Side-chain swaps in a minibinder against Alicyclobacillus AdaA

The binder covers a surface of AdaA, a bifunctional transcriptional activator and DNA repair enzyme, where aromatic and aliphatic side chains on strands and loops adjoin a helical face carrying charged residues. The starting design, 63 residues long, meets this surface with its first and third helices. All structures and outcomes here are computed, with no laboratory measurement behind them.

Target sequence: MIRRDTKFDGKWYIGIVSTGIVCFPSCRSRLPKRENVRVFATLEDALRAGFRPCKRCKPDHPLGQSPDAEVANRVMEIIECRFHESLTLNALADELNMSPYHLQRTFKRFTGVSPAAELQRVRLQRAKERLETTDVPIRDIARHVGYQSASHFSATFRKTFGVSPNDYRSALKNESVRRQRRPNCSSEERHHA

Starting binder: GPAEERAQQALVDIVIVVLEEGDSLSPRQRQRLIRRLERMLDDPRYRGVYMVVYNLIKYLRAQ

Predicted starting complex, target first:
């Protein structure tokens, strides 16, 4: 199997201030000093900032898969910023002026998962963080991360993390109480912040 | 703006470490970088490069 040293290509871009060139991360050019490096999420952003495509790695060339990578990155950005919205495949496709089939195929080819699977992952991770850091009711967390049904949220969360949202939160509170228990002898208790 | 440029530089530092060190980062080094990147996800100064931060976390966790 041929391994490609291109795992970040199209996922972000490197601008080299001293030359004004934008490259893929895999480009064979040596990275300059940190003050001469810029990072861009999209090729469009780098071009808008005045950088020009590298002639060696050709991040703007169709064979470099820049258009597909930009679509995948745009979908990722939409999901990460708007996960609380109703983001159906059809809605994403309409916004990007693509067929739903083409969008799903392109995104899956580039990222390894469907847009729906990535949206679910992001929603559940955000919900997990809210369970850890707040006392907001489970039903409200579900709504805040974009689920229409608390029961569907709870089933999906359990399938993903192995425990229900309520049990997950209860386990954290029990662990916190146990760590805060009064010491039998102060020299025997160890706490980490 | 200038605040966004300072935020960009902090991210650049991590990108350079990942590109240079890659697979040779220790688990402790990876966790430290992940914690820094996670704080960036919630910081509006990184909105324009949110996907860079996200993809770095994904990479480091997969190690």
């Amino acid at each position: 199997m041929i391994r490609r040293d291109t795992k970040f290509d199209g996922k972000w871009y490197i601008g080299i201030v001293s030359t004004g060139i934008v490259c893929f991360p895999s480009c064979r050019s040596r990275l300059p000093k940190r003050e001469n490096v810029r990072v861009f999420a999209t090729l469009e952003d780098a071009l808008r900032a005045g950088f020009r495509p590298c002639k060696r790695c050709k991040p703007d060339h169709p064979l470099g898969q820049s258009p597909d990578a930009e679509v995948a990155n745009r979908v990722m950005e939409i999901i990460e910023c708007r996960f609380h919205e109703s983001l159906t495949l059809n809605a994403l496709a309409d916004e990007l002026n693509m067929s739903p089939y083409h969008l799903q195929r392109t995104f899956k080819r580039f990222t390894g998962v469907s847009p729906a699977a990535e949206l679910q992952r992001v929603r559940l991770q955000r919900a997990k963080e809210r369970l850890e850091t707040t006392d907001v009711p489970i039903r409200d967390i579900a709504r805040h991360v974009g689920y229409q049904s608390a029961s569907h949220f709870s089933a999906t969360f359990r399938k993903t993390f192995g425990v229900s949202p309520n049990d997950y939160r209860s386990a954290l509170k029990n662990e916190s109480v146990r760590r805060q228990r009064r010491p039998n002898c102060s020299s025997e208790e160890r706490h980490h912040a | 703006g200038p605040a966004e440029e300072r935020a960009q530089q902090a991210l650049v530092d991590i990108v350079i470490v990942v590109l240079e060190e890659g697979d040779s980062l220790s688990p402790r080094q990876r966790q430290r970088l992940i914690r820094r990147l996670e704080r960036m996800l919630d910081d509006p100064r990184y909105r324009g490069v949110y996907m860079v931060v996200y993809n770095l976390i994904k990479y480091l966790r997969a190690q």

Each step is compared with the incumbent, the best design up to that point. Swaps are always in the binder, and target residues are identified as such.

Step 1. Glutamate goes in place of Asp13, a first-helix residue that forms a salt bridge with target Arg34. Predicted affinity is about maintained, and the incumbent stays. The pose shifts and Glu13 rests against Arg34 without the bridge, suggesting that this pairing is not essential.

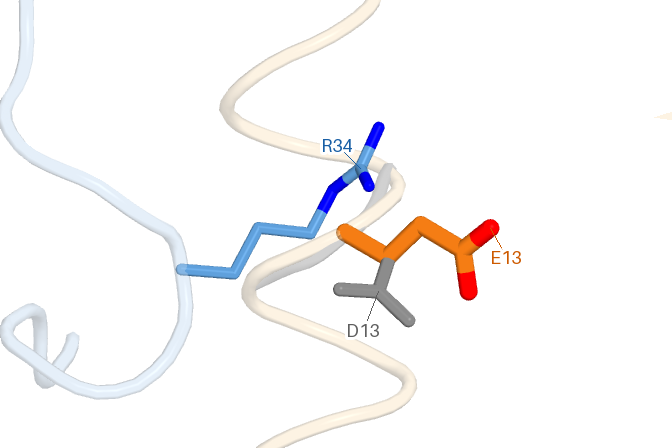
Glutamate in place of Asp13 beside target Arg34, with the old side chain gray, the new one orange and target residues blue. Only one of the repeated predictions is pictured each time, with dashes for its possible hydrogen bonds; only those that persist from model to model count as bonds in the text.

Step 2. Leucine goes in place of Val52, which sits in the third helix against target Trp12, Val39 and Ala41. Predicted affinity goes down, and the swap is dropped. Leucine reaches the same partners but the pose shifts, so the site probably has little room for a longer side chain.

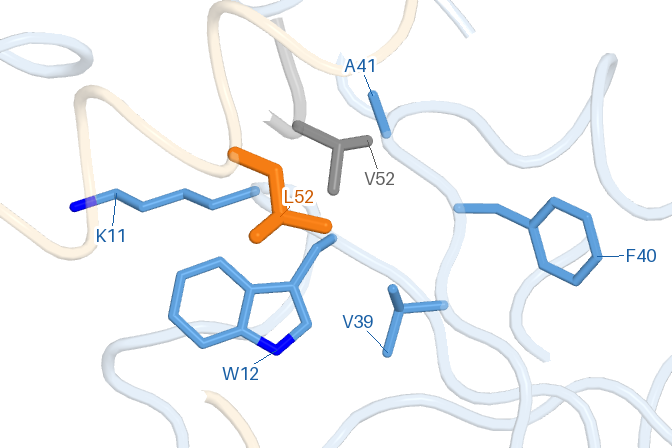
Leucine in place of Val52, with target Trp12, Val39 and Ala41.

Step 3. Lysine goes in place of first-helix Val15, which touches target Val39, and phenylalanine in place of third-helix Tyr59, which lies against target Lys7 and Phe8. The pair likely diminishes binding greatly, according to the model, and is discarded. No reliable pose emerges. A charge on a nonpolar patch is a plausible cause, but neither swap is tested alone.

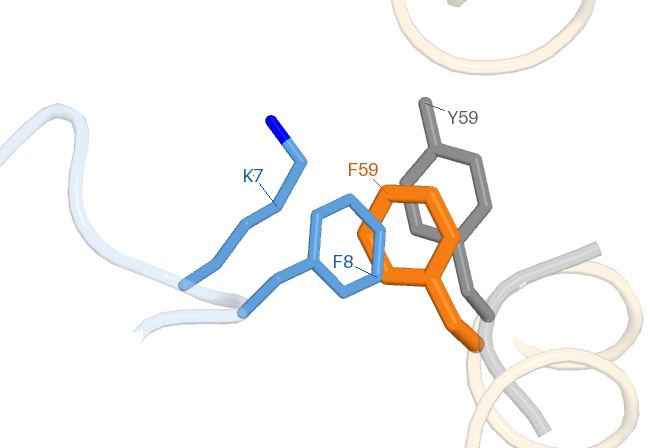
Phenylalanine in place of Tyr59, overlaid on the earlier pose near target Lys7 and Phe8.

Step 4. Phenylalanine goes in place of Tyr50, a third-helix residue that touches and hydrogen-bonds to target Glu80. The prediction is essentially flat, leaving the incumbent in place. Without its hydroxyl the ring lies against target Met76, so the hydrogen bond appears dispensable.

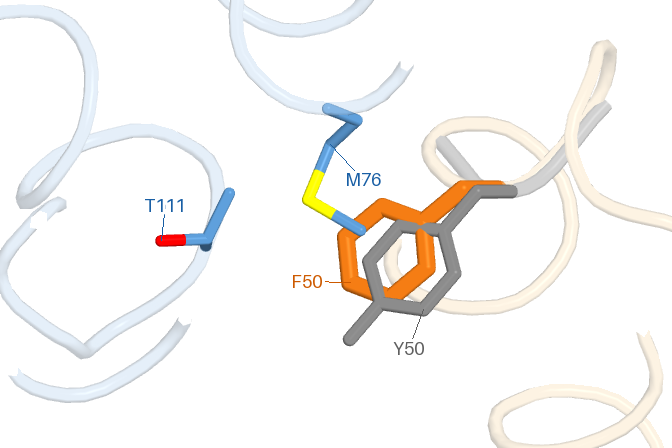
Phenylalanine in place of Tyr50, with target Met76 and Thr111.

Step 5. Phenylalanine goes in place of Val12, which rests in the first helix against target strand residues Val37 and Arg38. The modelled complex is looser, and valine stays. The ring contacts target Val39 instead and the pose shifts, perhaps because its bulk keeps the helix from seating as before.

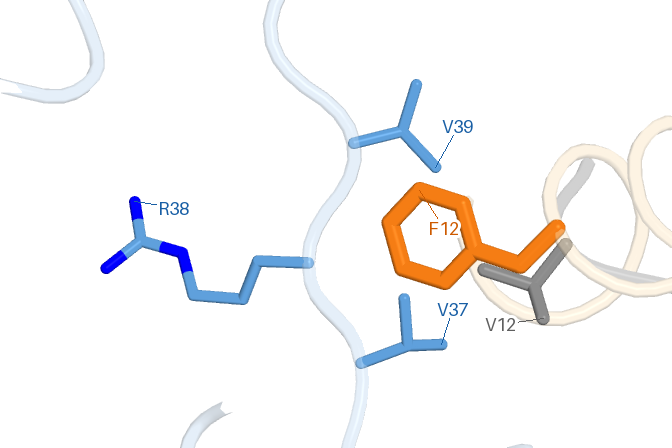
Phenylalanine in place of Val12, with target Val37, Arg38 and Val39.

Step 6. Methionine goes in place of Tyr50, again removing the hydrogen bond to target Glu80. The computed outcome is positive for binding, and this variant becomes the incumbent. Met50 only grazes target Arg121, while binder Leu19 gains contact with target Pro25. That contact also appears in step 4, so it does not explain the gain; a flexible chain may simply fit better here than a ring.

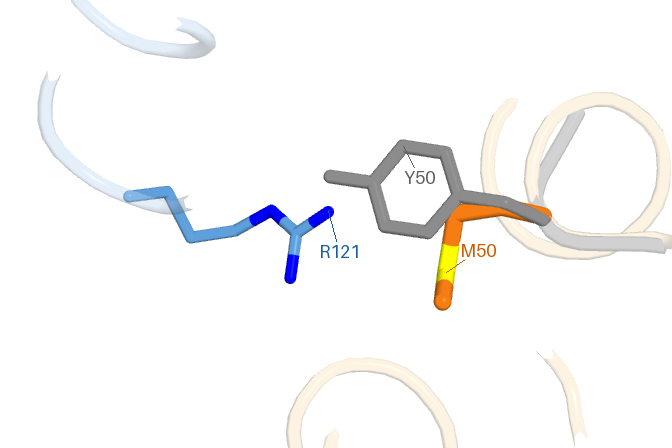
Methionine in place of Tyr50, beside target Arg121.

Step 7. Glutamate goes in place of first-helix Gln9, which now only brushes target Arg34. The variant's predicted affinity increases, and the swap is carried forward. Glu9 makes no persistent target contact. Longer-range attraction to target Arg34 and Arg38 is possible, though the contacts do not establish it.

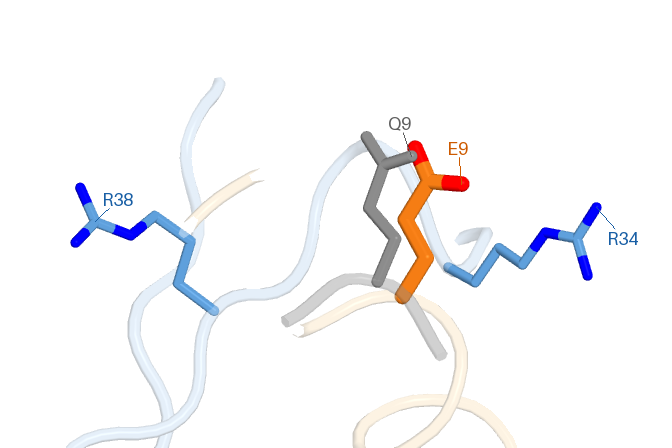
Glutamate in place of Gln9, near target Arg34 and Arg38.

Step 8. Isoleucine goes in place of Val15, now against target Trp12 and Val39, and tyrosine in place of Val52, which touches those residues and target Ala41. Predicted affinity falls sharply, and both are dropped. The model finds no dependable pose. Both swaps add bulk to the same patch, so crowding is likely, although their effects cannot be separated.

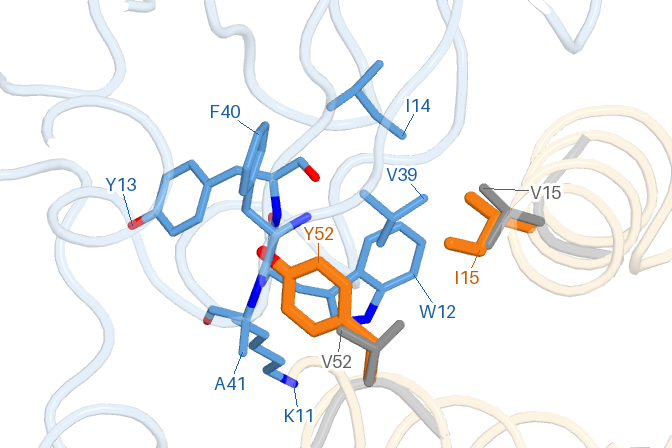
Isoleucine in place of Val15 and tyrosine in place of Val52, overlaid on the earlier pose near target Trp12, Val39 and Ala41.

Step 9. Phenylalanine goes in place of first-helix Ile16, which contacts target loop residues Leu31 and Arg34. The model indicates weaker binding, and isoleucine stays. The ring spreads along target Leu31 to Arg34 and reaches Val37, but binder Asn55 loses its hydrogen bond to target Trp12 and binder Lys58 approaches the like-charged target Lys11. These distant changes may outweigh the added packing.

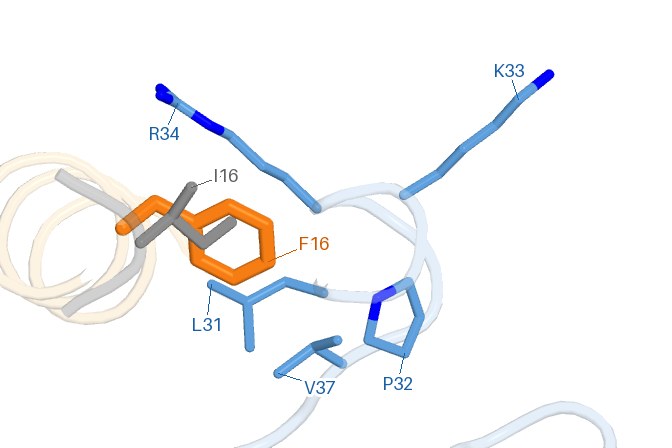
Phenylalanine in place of Ile16, with target Leu31, Pro32, Lys33, Arg34 and Val37.

Step 10. Threonine goes in place of second-helix Asp42, which has a backbone hydrogen bond with target Gln125, and isoleucine in place of third-helix Leu56, which touches target Phe8 and Trp12. The prediction is for lower affinity, so neither is kept. Thr42 has no lasting contact, Ile56 retains only Trp12, and binder Arg47 loses a salt bridge to target Glu129. Either swap could be responsible.

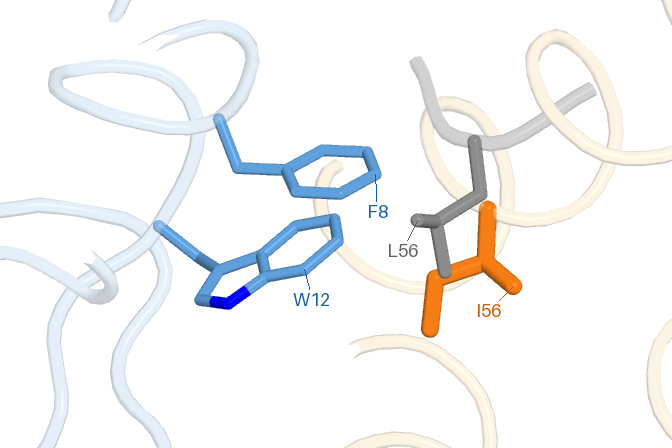
Isoleucine in place of Leu56, with target Phe8 and Trp12.

Step 11. Arginine goes in place of Met50, which makes only glancing contact with target Arg121. The complex is predicted to be tighter, making this the incumbent. Arg50 forms salt bridges with target Glu80 and Glu118, and binder Asp42 gains one with Arg121. Pairing a long, flexible cation with these acids probably outweighs the like charge of nearby Arg121.

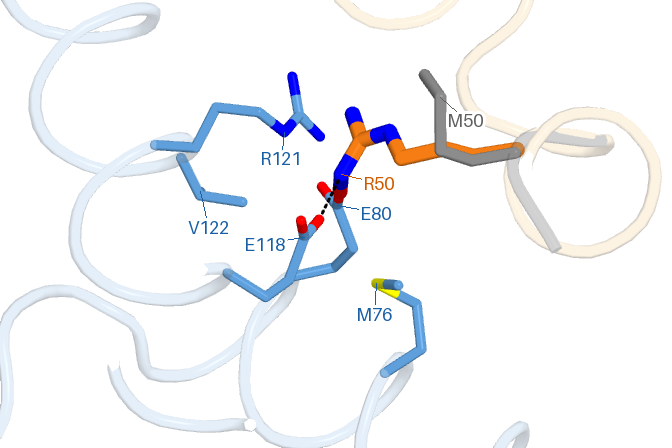
Arginine in place of Met50, with target Glu80, Glu118 and Arg121.

Step 12. Phenylalanine again goes in place of Ile16, which in this incumbent touches only target Arg34. The computed outcome is about neutral, and the incumbent is retained. The ring adds target Val37, while binder Asp13 loses its packing against Arg34 and binder Val15 loses target Val39. As in step 9, local gains seem to be paid for elsewhere.

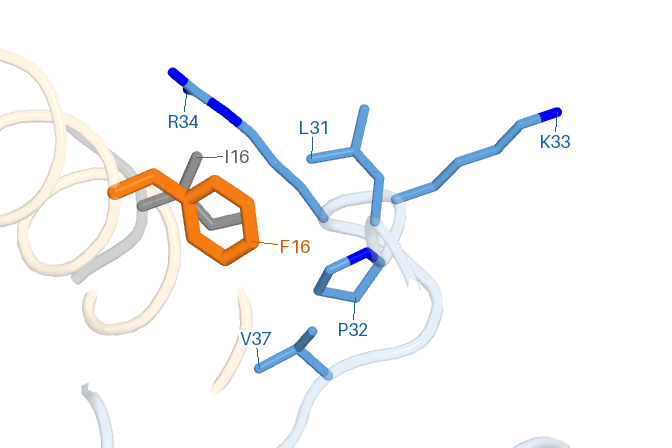
Phenylalanine in place of Ile16, with target Arg34, Val37 and neighboring loop residues.

Step 13. Alanine goes in place of Arg47, a loop residue with salt bridges to target Glu80 and Glu129, and phenylalanine in place of third-helix Met51, which contacts target Ala72, Asn73, Met76, Phe110 and Thr111. Predicted affinity decreases greatly, and the pair is rejected. Ala47 cannot form the bridges, Phe51 extends to target Lys11 and Ala69, and binder Arg50 loses its bridge to target Glu118. Lost charge pairing is a likely contributor, but the ring may also matter.

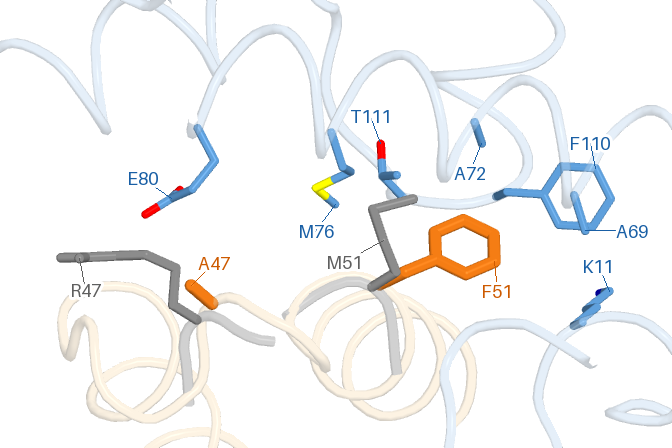
Alanine in place of Arg47 and phenylalanine in place of Met51, with target Met76, Glu80, Phe110 and Thr111.

Step 14. Isoleucine goes in place of Met51 alone, at the site around target Met76 and Phe110. Predicted affinity stays about the same, and the swap is not adopted. Isoleucine keeps most of the partners, exchanging target Thr111 for Ala41, which suggests that methionine's particular shape is unnecessary.

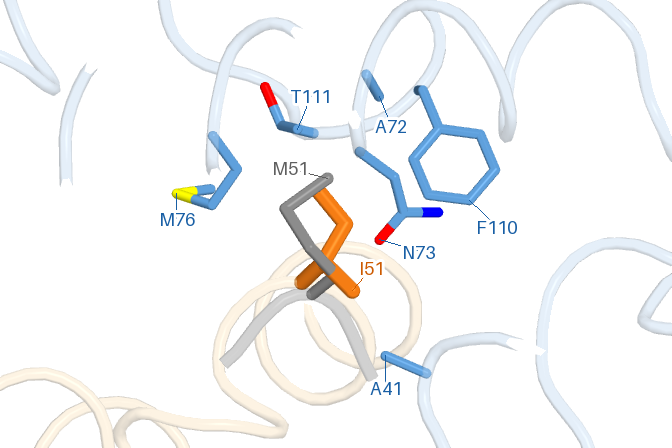
Isoleucine in place of Met51, with target Ala41, Met76, Phe110 and Thr111.

Step 15. Isoleucine goes in place of first-helix Leu19, which nestles against target Phe8, Pro25 and Leu31. The model points to much weaker binding, so leucine remains. Ile19 keeps only Leu31, and binder Asn55 loses its hydrogen bonds to the target. Branching closer to the backbone probably leaves isoleucine unable to fill this site.

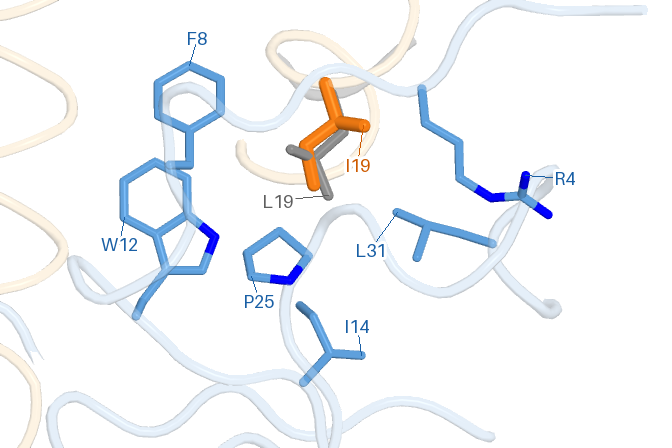
Isoleucine in place of Leu19, with target Phe8, Pro25 and Leu31.

Step 16. Isoleucine goes in place of third-helix Asn55, which hydrogen-bonds to target Trp12 and the backbone of target Phe110. The prediction shows little change, and the incumbent stands. Ile55 lies against target Phe8, Lys11, Trp12 and Phe110, so nonpolar contact apparently compensates for the lost bonds.

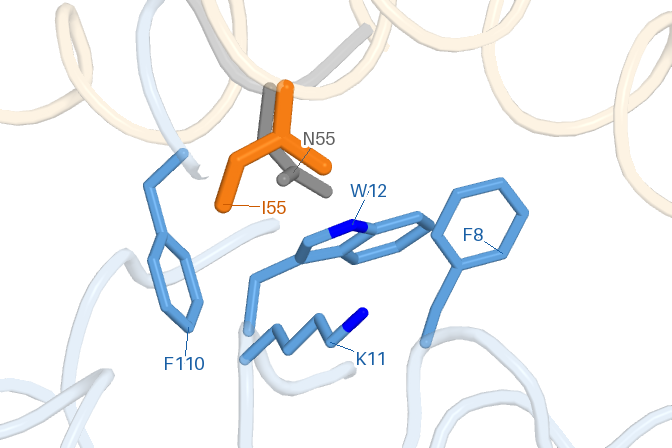
Isoleucine in place of Asn55, with target Phe8, Lys11, Trp12 and Phe110.

Step 17. Leucine goes in place of Arg47, the loop residue that bridges target Glu80 and Glu129 near target Arg126. The modelled complex is far looser, and arginine stays. Leu47 makes only marginal contact with Glu80 and Arg126. This single swap supports the inference from step 13 that the salt bridges matter.

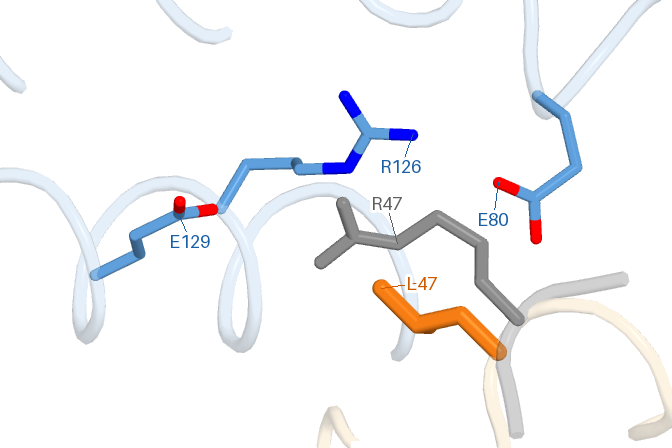
Leucine in place of Arg47, with target Glu80, Arg126 and Glu129.

Step 18. Asparagine goes in place of first-helix Gln8, which hydrogen-bonds to the backbone of target Val39, and alanine in place of Met51, which sits against target Met76, Phe110 and their neighbors. The computed outcome favors binding, and both swaps are kept. Asn8 bonds to the backbone of target Val37 instead, and Ala51 only skims target Asn73, Met76 and Phe110. Less bulk may let the helices settle, but neither swap can be credited alone.

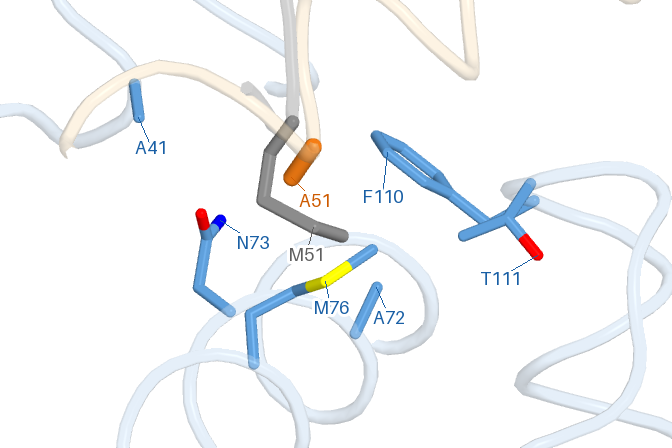
Alanine in place of Met51, with target Asn73, Met76 and Phe110.

The best design overall comes from step 18. It carries Asn8, Glu9, Arg50 and Ala51, and is predicted to bind far better than the starting design, with a confidently modelled interface.

Final binder: GPAEERANEALVDIVIVVLEEGDSLSPRQRQRLIRRLERMLDDPRYRGVRAVVYNLIKYLRAQ

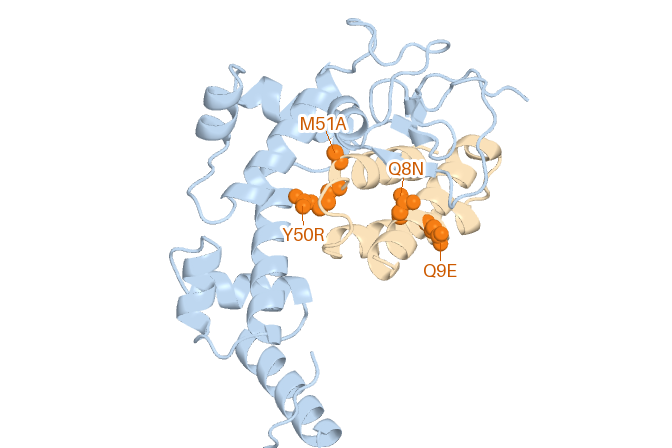
The final complex, with the target pale blue, the binder pale orange and side chains that differ from the start as orange spheres.

On the target's helical face, the predictions favor arginines at binder positions 47 and 50, paired with target Glu80, Glu118 and Glu129, alongside binder Asp42 against target Arg121. On the nonpolar patch around target Phe8, Trp12, Pro25, Leu31, Val37 and Val39, they favor closely fitted aliphatic residues: leucine at binder position 19 and valine at 12 and 52, with Val15 and Leu56 changed only in unfavorable pairs. Acidic side chains suit the edge by target Arg34, where binder Glu9 and Asp13 both form salt bridges in the final model. Binder position 51 tolerates isoleucine, or alanine together with Asn8, and position 55 accepts either hydrogen bonding or nonpolar packing. The predictions argue against removing the charge at 47, substituting isoleucine at 19 and enlarging 12 or 52, and they show no benefit from a ring at 16.